Student: How does a nanobody grip a surface where glycines leave backbone exposed amid oily and charged side chains? The target is a thioredoxin domain-containing protein: MAMRIHRPREDAEFTFILGMSGVPVLAYFIGTWPKAIEPCRVMDLVVGGIADEYTGRLTAARVDIARCPAATERYGITGAPSYVLLKEGEAVAHGTGPMTIAEMREFVDGHL

The starting nanobody is: EVQLVESGGGVVQPGGSLRLSCAASGFTFRHRRLYWYRQAAGIERELIAYIGFYGLIYYVDSVKGRFTISRDNSENTMYLQMNSLRAEDTGLYYCARRKSGSGDVDPSSREYFHWGQGTLVTVSS

The predicted pose of the binder on its target:
């Protein structure tokens, strides 16, 4: 069974994932500082649900801001949680802050 | 029909340089990610680099800093400049394009790509 959420450990792995994906990538940027921990843990469940719902139409990547500084800079990420919907490596939508599953669904639907 | 034709392979001494070309036809070149793979004897094809159409470039660690991928959309051609060549770079070099409609991420799956026939690079004393 294919992984639903990719967890690159560094920028090169994230770039690899972007190049191998045949569908848009929902990049979910997480932080490990105290105020980011709980919101990002909650969003793991939301993003997991979206990845399951959009199987075959979308894949997800959980990107650690500190471990992937080039991706963080490239997509203008200034906080966590943040989201970028990527088509062919280009951001077609940006989002910030916690989202419910309904809000995340609306976020991705506008750009698929 | 999608066609990818590699050229530029040859025999070179360690430390030498080669420039590979991949001439493409049968699709809108400027809208596609393009890939270089290589295959040493007894080993499955391995991705070595790719180039997207918005400037995203990837290299595997073993070639980073020595190889440069580029593209010329006006000539429908992708290039691989290979410098500081080593014996372990010997192999058959393929260019590739992902097939339409494939969704899985699997760098070893040949069925999801259109392939050229390959160009041989031999690095030996």

Tutor: Polar groups that give up water need new partners, and oily groups need a close fit. Every structure and outcome here is computed, with no assay behind it. Numbering runs sequentially along each chain, not by an antibody scheme. Each step alters the working design, the best binder so far.

Student: Does arginine 33 to lysine, in CDR1, leave binding unchanged?

Tutor: No, predicted binding goes down, so arginine stays. Neither version has a reliable pose, so contacts cannot explain why.

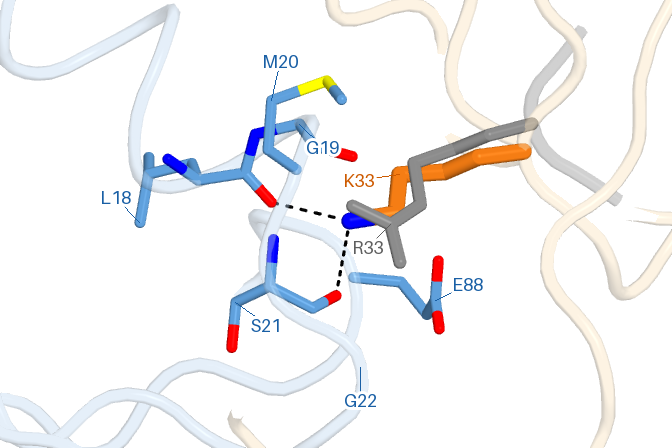
Arginine 33 to lysine near target Leu18 to Gly22 and Glu88, with the old side chain gray, the new orange and the target blue. The close-ups each come from a single predicted structure, whose polar contacts are dashed; the text goes by what most predictions agree on, which may be fewer bonds.

Student: Would glycine 103 to alanine, in CDR3, make binding weaker or stronger?

Tutor: Stronger, by prediction, and alanine is kept. A credible pose appears, with Ala103 against target Gly56. The added methyl may both supply packing and restrain the loop.

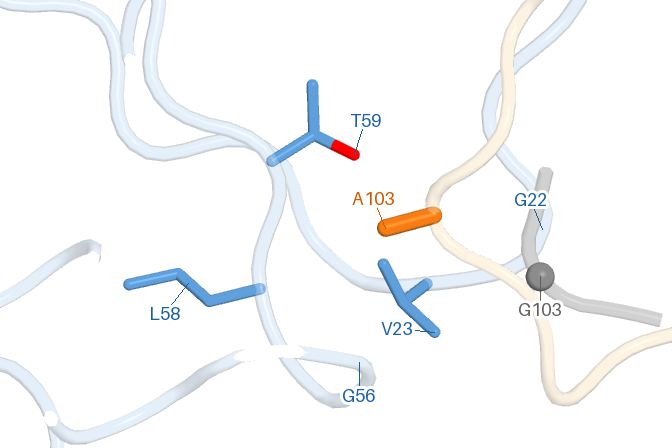
Glycine 103 to alanine near target Gly56, Leu58 and Thr59.

Student: In this new background, does arginine 33 to lysine enhance affinity?

Tutor: No, predicted affinity is greatly diminished. Arg33 hydrogen-bonds to the backbone of target Leu18, Gly19 and Ser21 and forms a salt bridge with Glu88. With lysine, the pose becomes uncertain. It keeps the charge but probably cannot replace arginine's broad fan of donors.

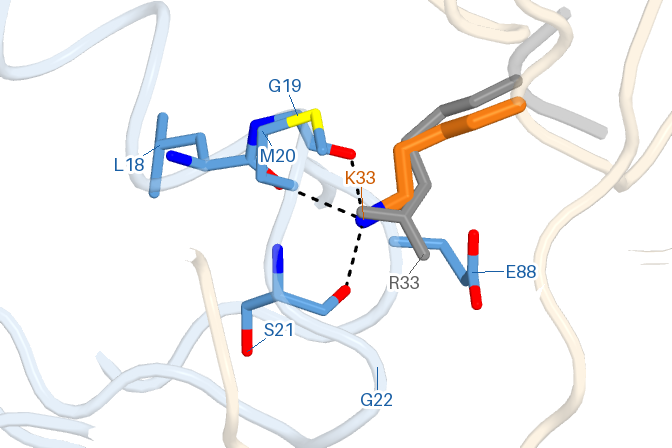
Arginine 33 to lysine near target Leu18, Gly19, Ser21 and Glu88.

Student: With serine 102 to glutamate, in CDR3, would the binder hold on more firmly?

Tutor: No, less firmly in the model. Its backbone bond to target Gly22 survives, but binder Gly101 loses its own. Ala103 leaves target Gly56, and Val105 leaves target Met20. New CDR2 contacts with target Thr15 and Leu18 apparently fail to compensate.

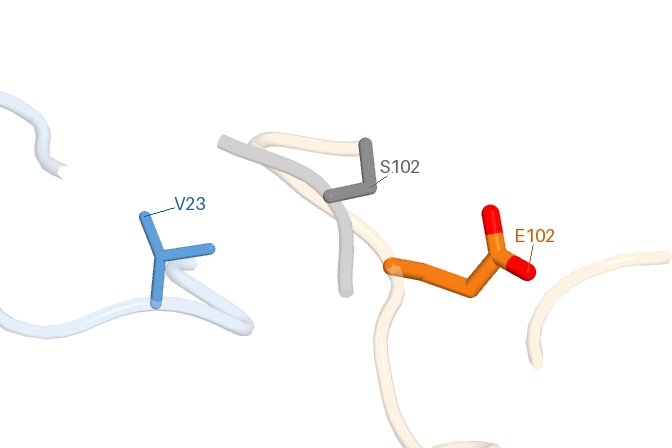
Serine 102 to glutamate near target Val23.

Student: What is the outcome of arginine 98 to threonine, in CDR3?

Tutor: A large predicted reduction in binding. Arg98 hydrogen-bonds to the backbone of target Met20, which threonine is probably too short to reach. No dependable pose remains.

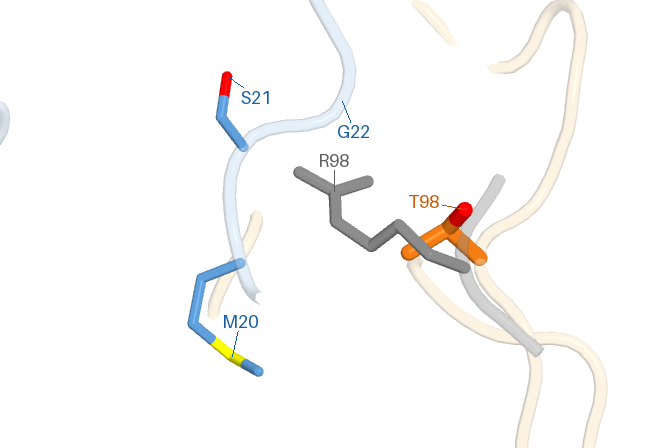
Arginine 98 to threonine, overlaid on the earlier pose near target Met20, Ser21 and Gly22.

Student: True or false: alanine 103 to tyrosine makes binding less tight.

Tutor: True, far less tight by prediction. Alanine fits against target Gly56, whereas the tyrosine variant cannot be placed confidently. The spot seems to reward a methyl but lack room for a ring.

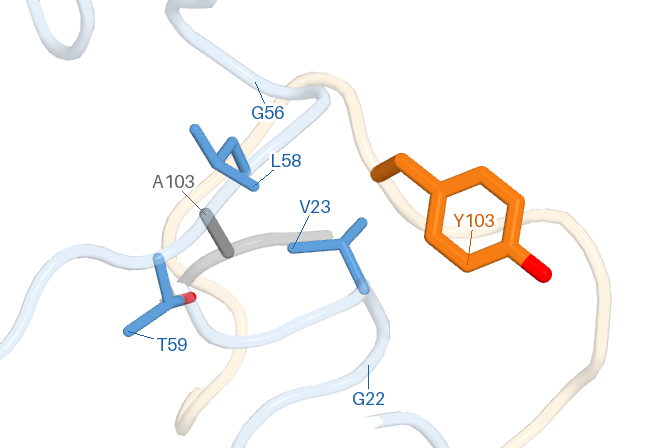
Alanine 103 to tyrosine, overlaid on the earlier pose near target Gly56 and Leu58.

Student: Does tyrosine 35 to glutamine, in CDR1, leave binding unchanged?

Tutor: No, computed binding drops sharply. Tyr35 lies against target Gly19 and Met20 and hydrogen-bonds to that glycine's backbone. Glutamine gives no clear pose, perhaps because it lacks the ring's reach and flat face.

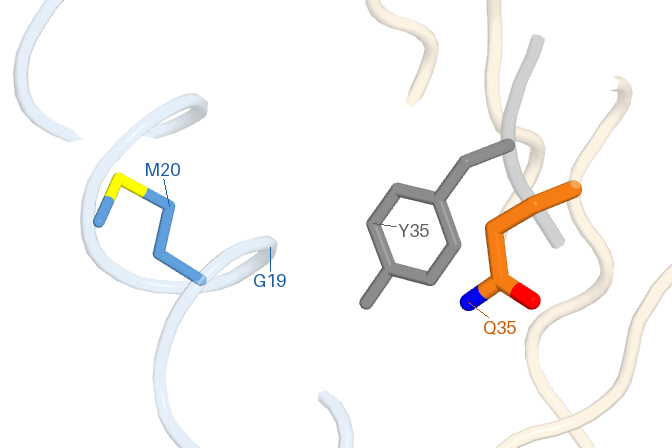
Tyrosine 35 to glutamine near target Gly19 and Met20.

Student: Would isoleucine 57 to proline, in CDR2, make binding weaker or stronger?

Tutor: Much weaker, the prediction says, with no trustworthy pose. Ile57 only grazes target Thr15, so contacts explain little. Proline, rigid and lacking a backbone NH, may distort CDR2.

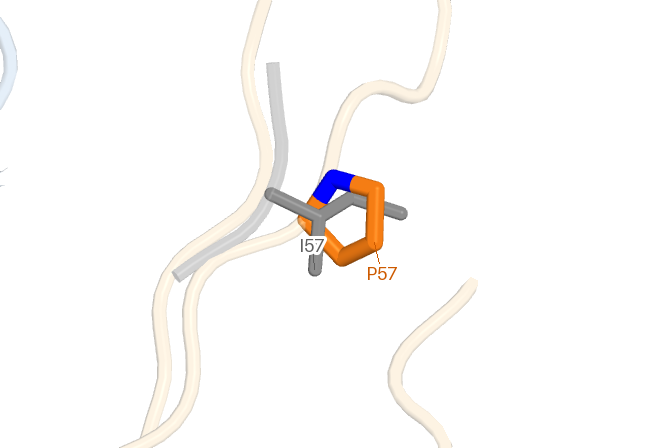
Isoleucine 57 to proline, with no target residue close enough to draw.

Student: Does tyrosine 50 to glutamine, in CDR2, with glycine 101 to tyrosine, in CDR3, enhance affinity?

Tutor: No, modelled affinity is greatly diminished and the pose unresolved. Tyr50 rests on target Thr15 and Gly19, hydrogen-bonding to both backbones, while Gly101 pairs with the backbone of target Gly22. Either substitution could be responsible.

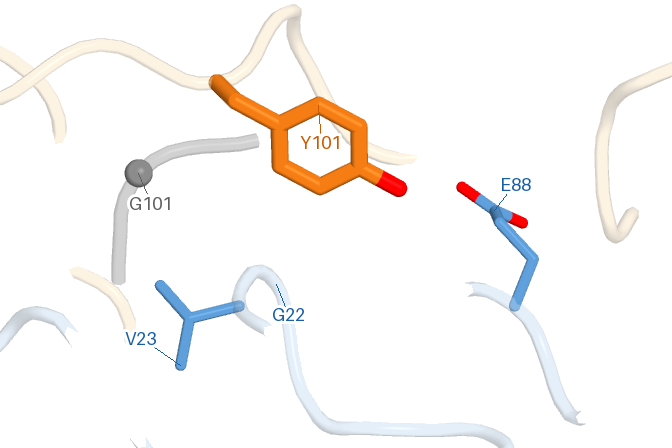
Glycine 101 to tyrosine, overlaid on the earlier pose near target Gly22, Val23 and Glu88.

Student: With valine 105 to isoleucine, in CDR3, would the binder hold on more firmly?

Tutor: Yes, a firmer hold is predicted, and Ile105 joins the working design. Both residues touch target His6, Met20 and Ser21, so the extra carbon probably fills the same space better.

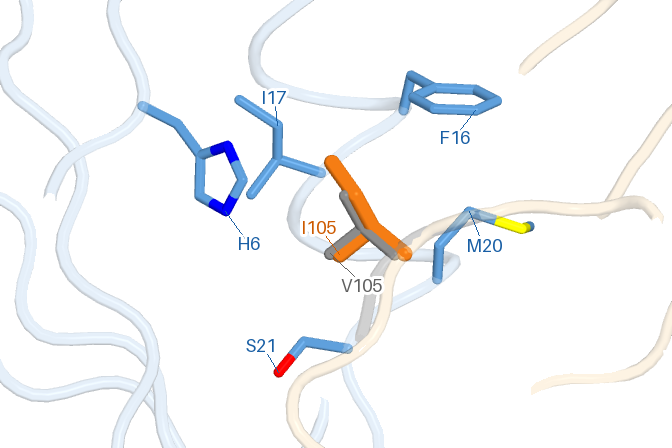
Valine 105 to isoleucine near target His6, Met20 and Ser21.

Student: What comes of phenylalanine 53 to serine, in CDR2, with serine 100 to glutamate, in CDR3?

Tutor: A predicted improvement, and both are kept. Phe53 presses on target Glu90, whereas Ser53 just brushes target Glu88, and binder Tyr54 gains a hydrogen bond to Glu90. Position 100 skims target Gly22 either way. Removing an oily ring beside a carboxylate may help, but this step cannot separate the substitutions.

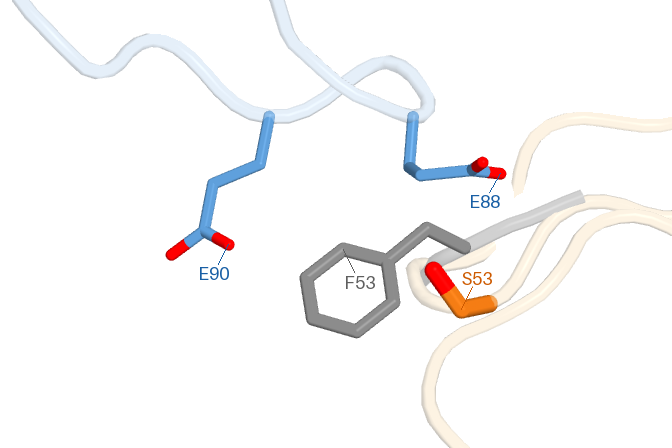
Phenylalanine 53 to serine near target Glu88 and Glu90.

Student: True or false: arginine 98 to tyrosine with serine 102 to phenylalanine loosens binding.

Tutor: True, predicted binding is far looser, with no settled pose. Arg98 bonds to the backbone of target Met20 and leans on target Gly22, whose backbone pairs with binder Ser102. Lost donors or added bulk could each be to blame.

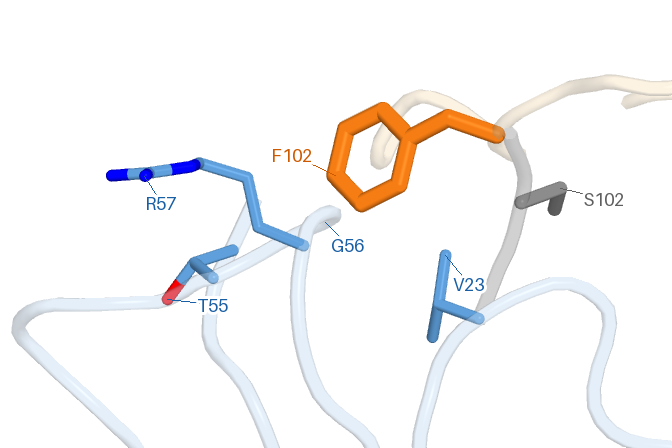
Serine 102 to phenylalanine, overlaid on the earlier pose near target Val23 and Gly56.

Student: Does arginine 110 to leucine, in CDR3, leave binding unchanged?

Tutor: No, computed binding goes up, and leucine is carried forward. Contacts do not explain this. Neither residue steadily touches the target, and binder Glu100 now sits near target Glu88, normally an unfavorable pairing.

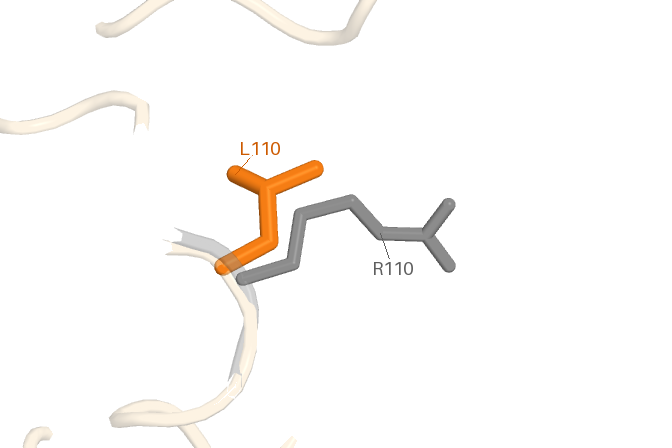
Arginine 110 to leucine, with no target residue close enough to draw.

Student: Would tyrosine 54 to arginine, in CDR2, make binding weaker or stronger?

Tutor: Probably neither; the predictions are roughly equal, so tyrosine stays. On the target, Tyr54 touches Glu88 and Glu90, hydrogen-bonds to Glu90 and shares a backbone hydrogen bond with Arg74. Arginine keeps only the Glu90 packing, with no salt bridge, and binder Leu56 leaves target Leu18.

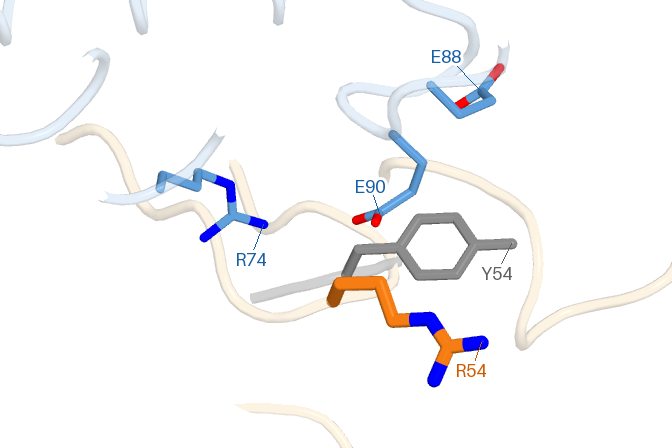
Tyrosine 54 to arginine near target Arg74, Glu88 and Glu90.

Student: Does tyrosine 54 to asparagine enhance affinity?

Tutor: No, expected affinity is comparable, and tyrosine again stays. Asparagine touches target Gly89 and Glu90 and bonds to that glycine's backbone, while binder Leu56 again loses target Leu18. The position seems tolerant.

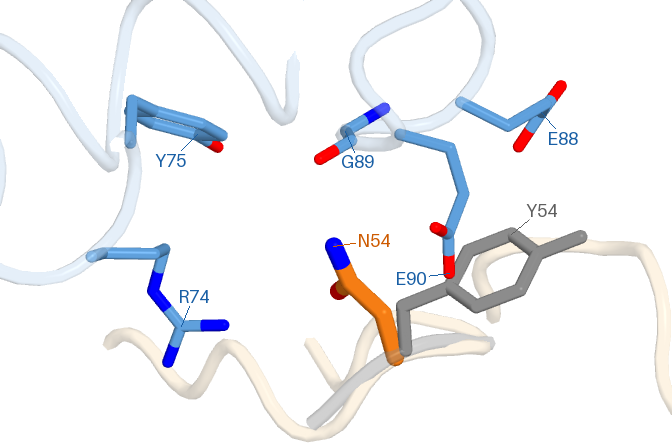
Tyrosine 54 to asparagine near target Arg74, Gly89 and Glu90.

Student: With tyrosine 50 to glutamine and arginine 98 to leucine, would the hold be firmer?

Tutor: No, far less firm by prediction, with no convincing pose. The original side chains bond to the target backbone at Thr15, Gly19 and Met20. Those losses probably matter, though their shares are unknown.

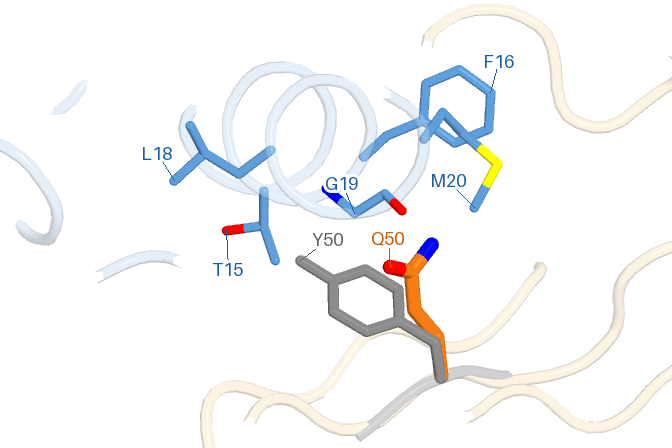
Tyrosine 50 to glutamine, overlaid on the earlier pose near target Thr15 and Gly19.

Student: What is the outcome of leucine 56 to glutamate, in CDR2?

Tutor: A reduction in predicted binding, so leucine stays. It nestles against target Thr15, Leu18 and Arg74, while glutamate only grazes Thr15, Arg74 and Gly89. Binder Tyr54 also trades target Glu88 for Gly89. Nonpolar packing appears worth more here than a charge opposite to the arginine's.

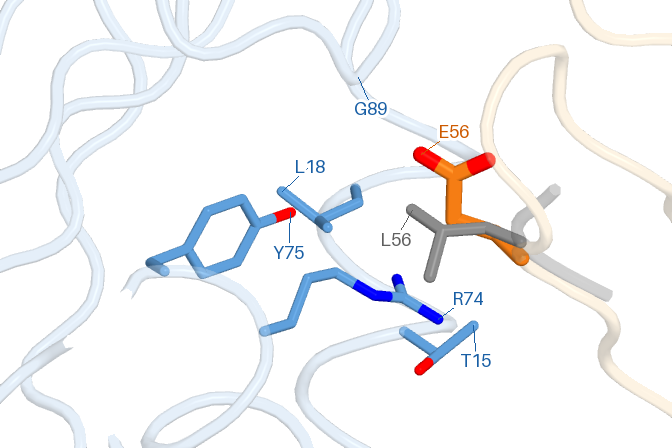
Leucine 56 to glutamate near target Thr15, Leu18 and Arg74.

Student: Which design comes out best overall?

Tutor: The one carrying Ser53, Glu100, Ala103, Ile105 and Leu110, predicted to bind far better than the start, with a confident interface: EVQLVESGGGVVQPGGSLRLSCAASGFTFRHRRLYWYRQAAGIERELIAYIGSYGLIYYVDSVKGRFTISRDNSENTMYLQMNSLRAEDTGLYYCARRKEGSADIDPSSLEYFHWGQGTLVTVSS

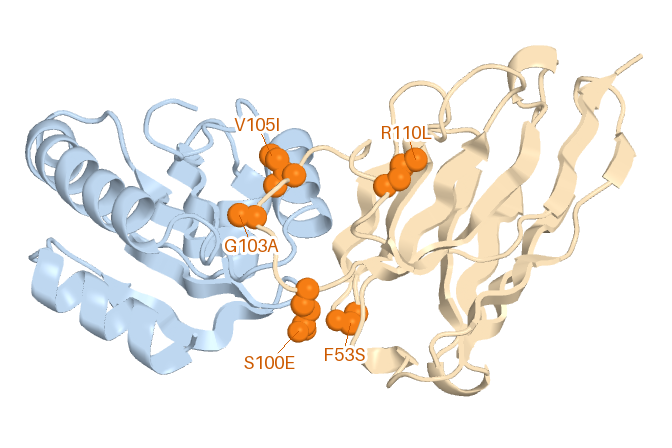
The final complex, with the target pale blue, the binder pale orange and side chains that differ from the start as orange spheres.

Student: So what does this target want from a binder?

Tutor: The predictions favor hydrogen bonds to its exposed backbone between Thr15 and Gly22. The binder supplies them through arginines at 33 and 98, tyrosines at 35 and 50, and the backbone of Gly101 and Ser102, although Tyr50 and Gly101 are never changed alone. Binder Arg32 and Arg33 also pair with target Glu88.

Around that core, they favor fitted nonpolar side chains on the binder: alanine at 103, isoleucine at 105 and leucine at 56. Its Leu47, Tyr58 and Pro107 cover target Phe16, while position 54 allows some variety. They argue against lysine at 33, replacing Tyr35 or Arg98, a bulky ring at 103, proline at 57, and glutamate at 56 or 102.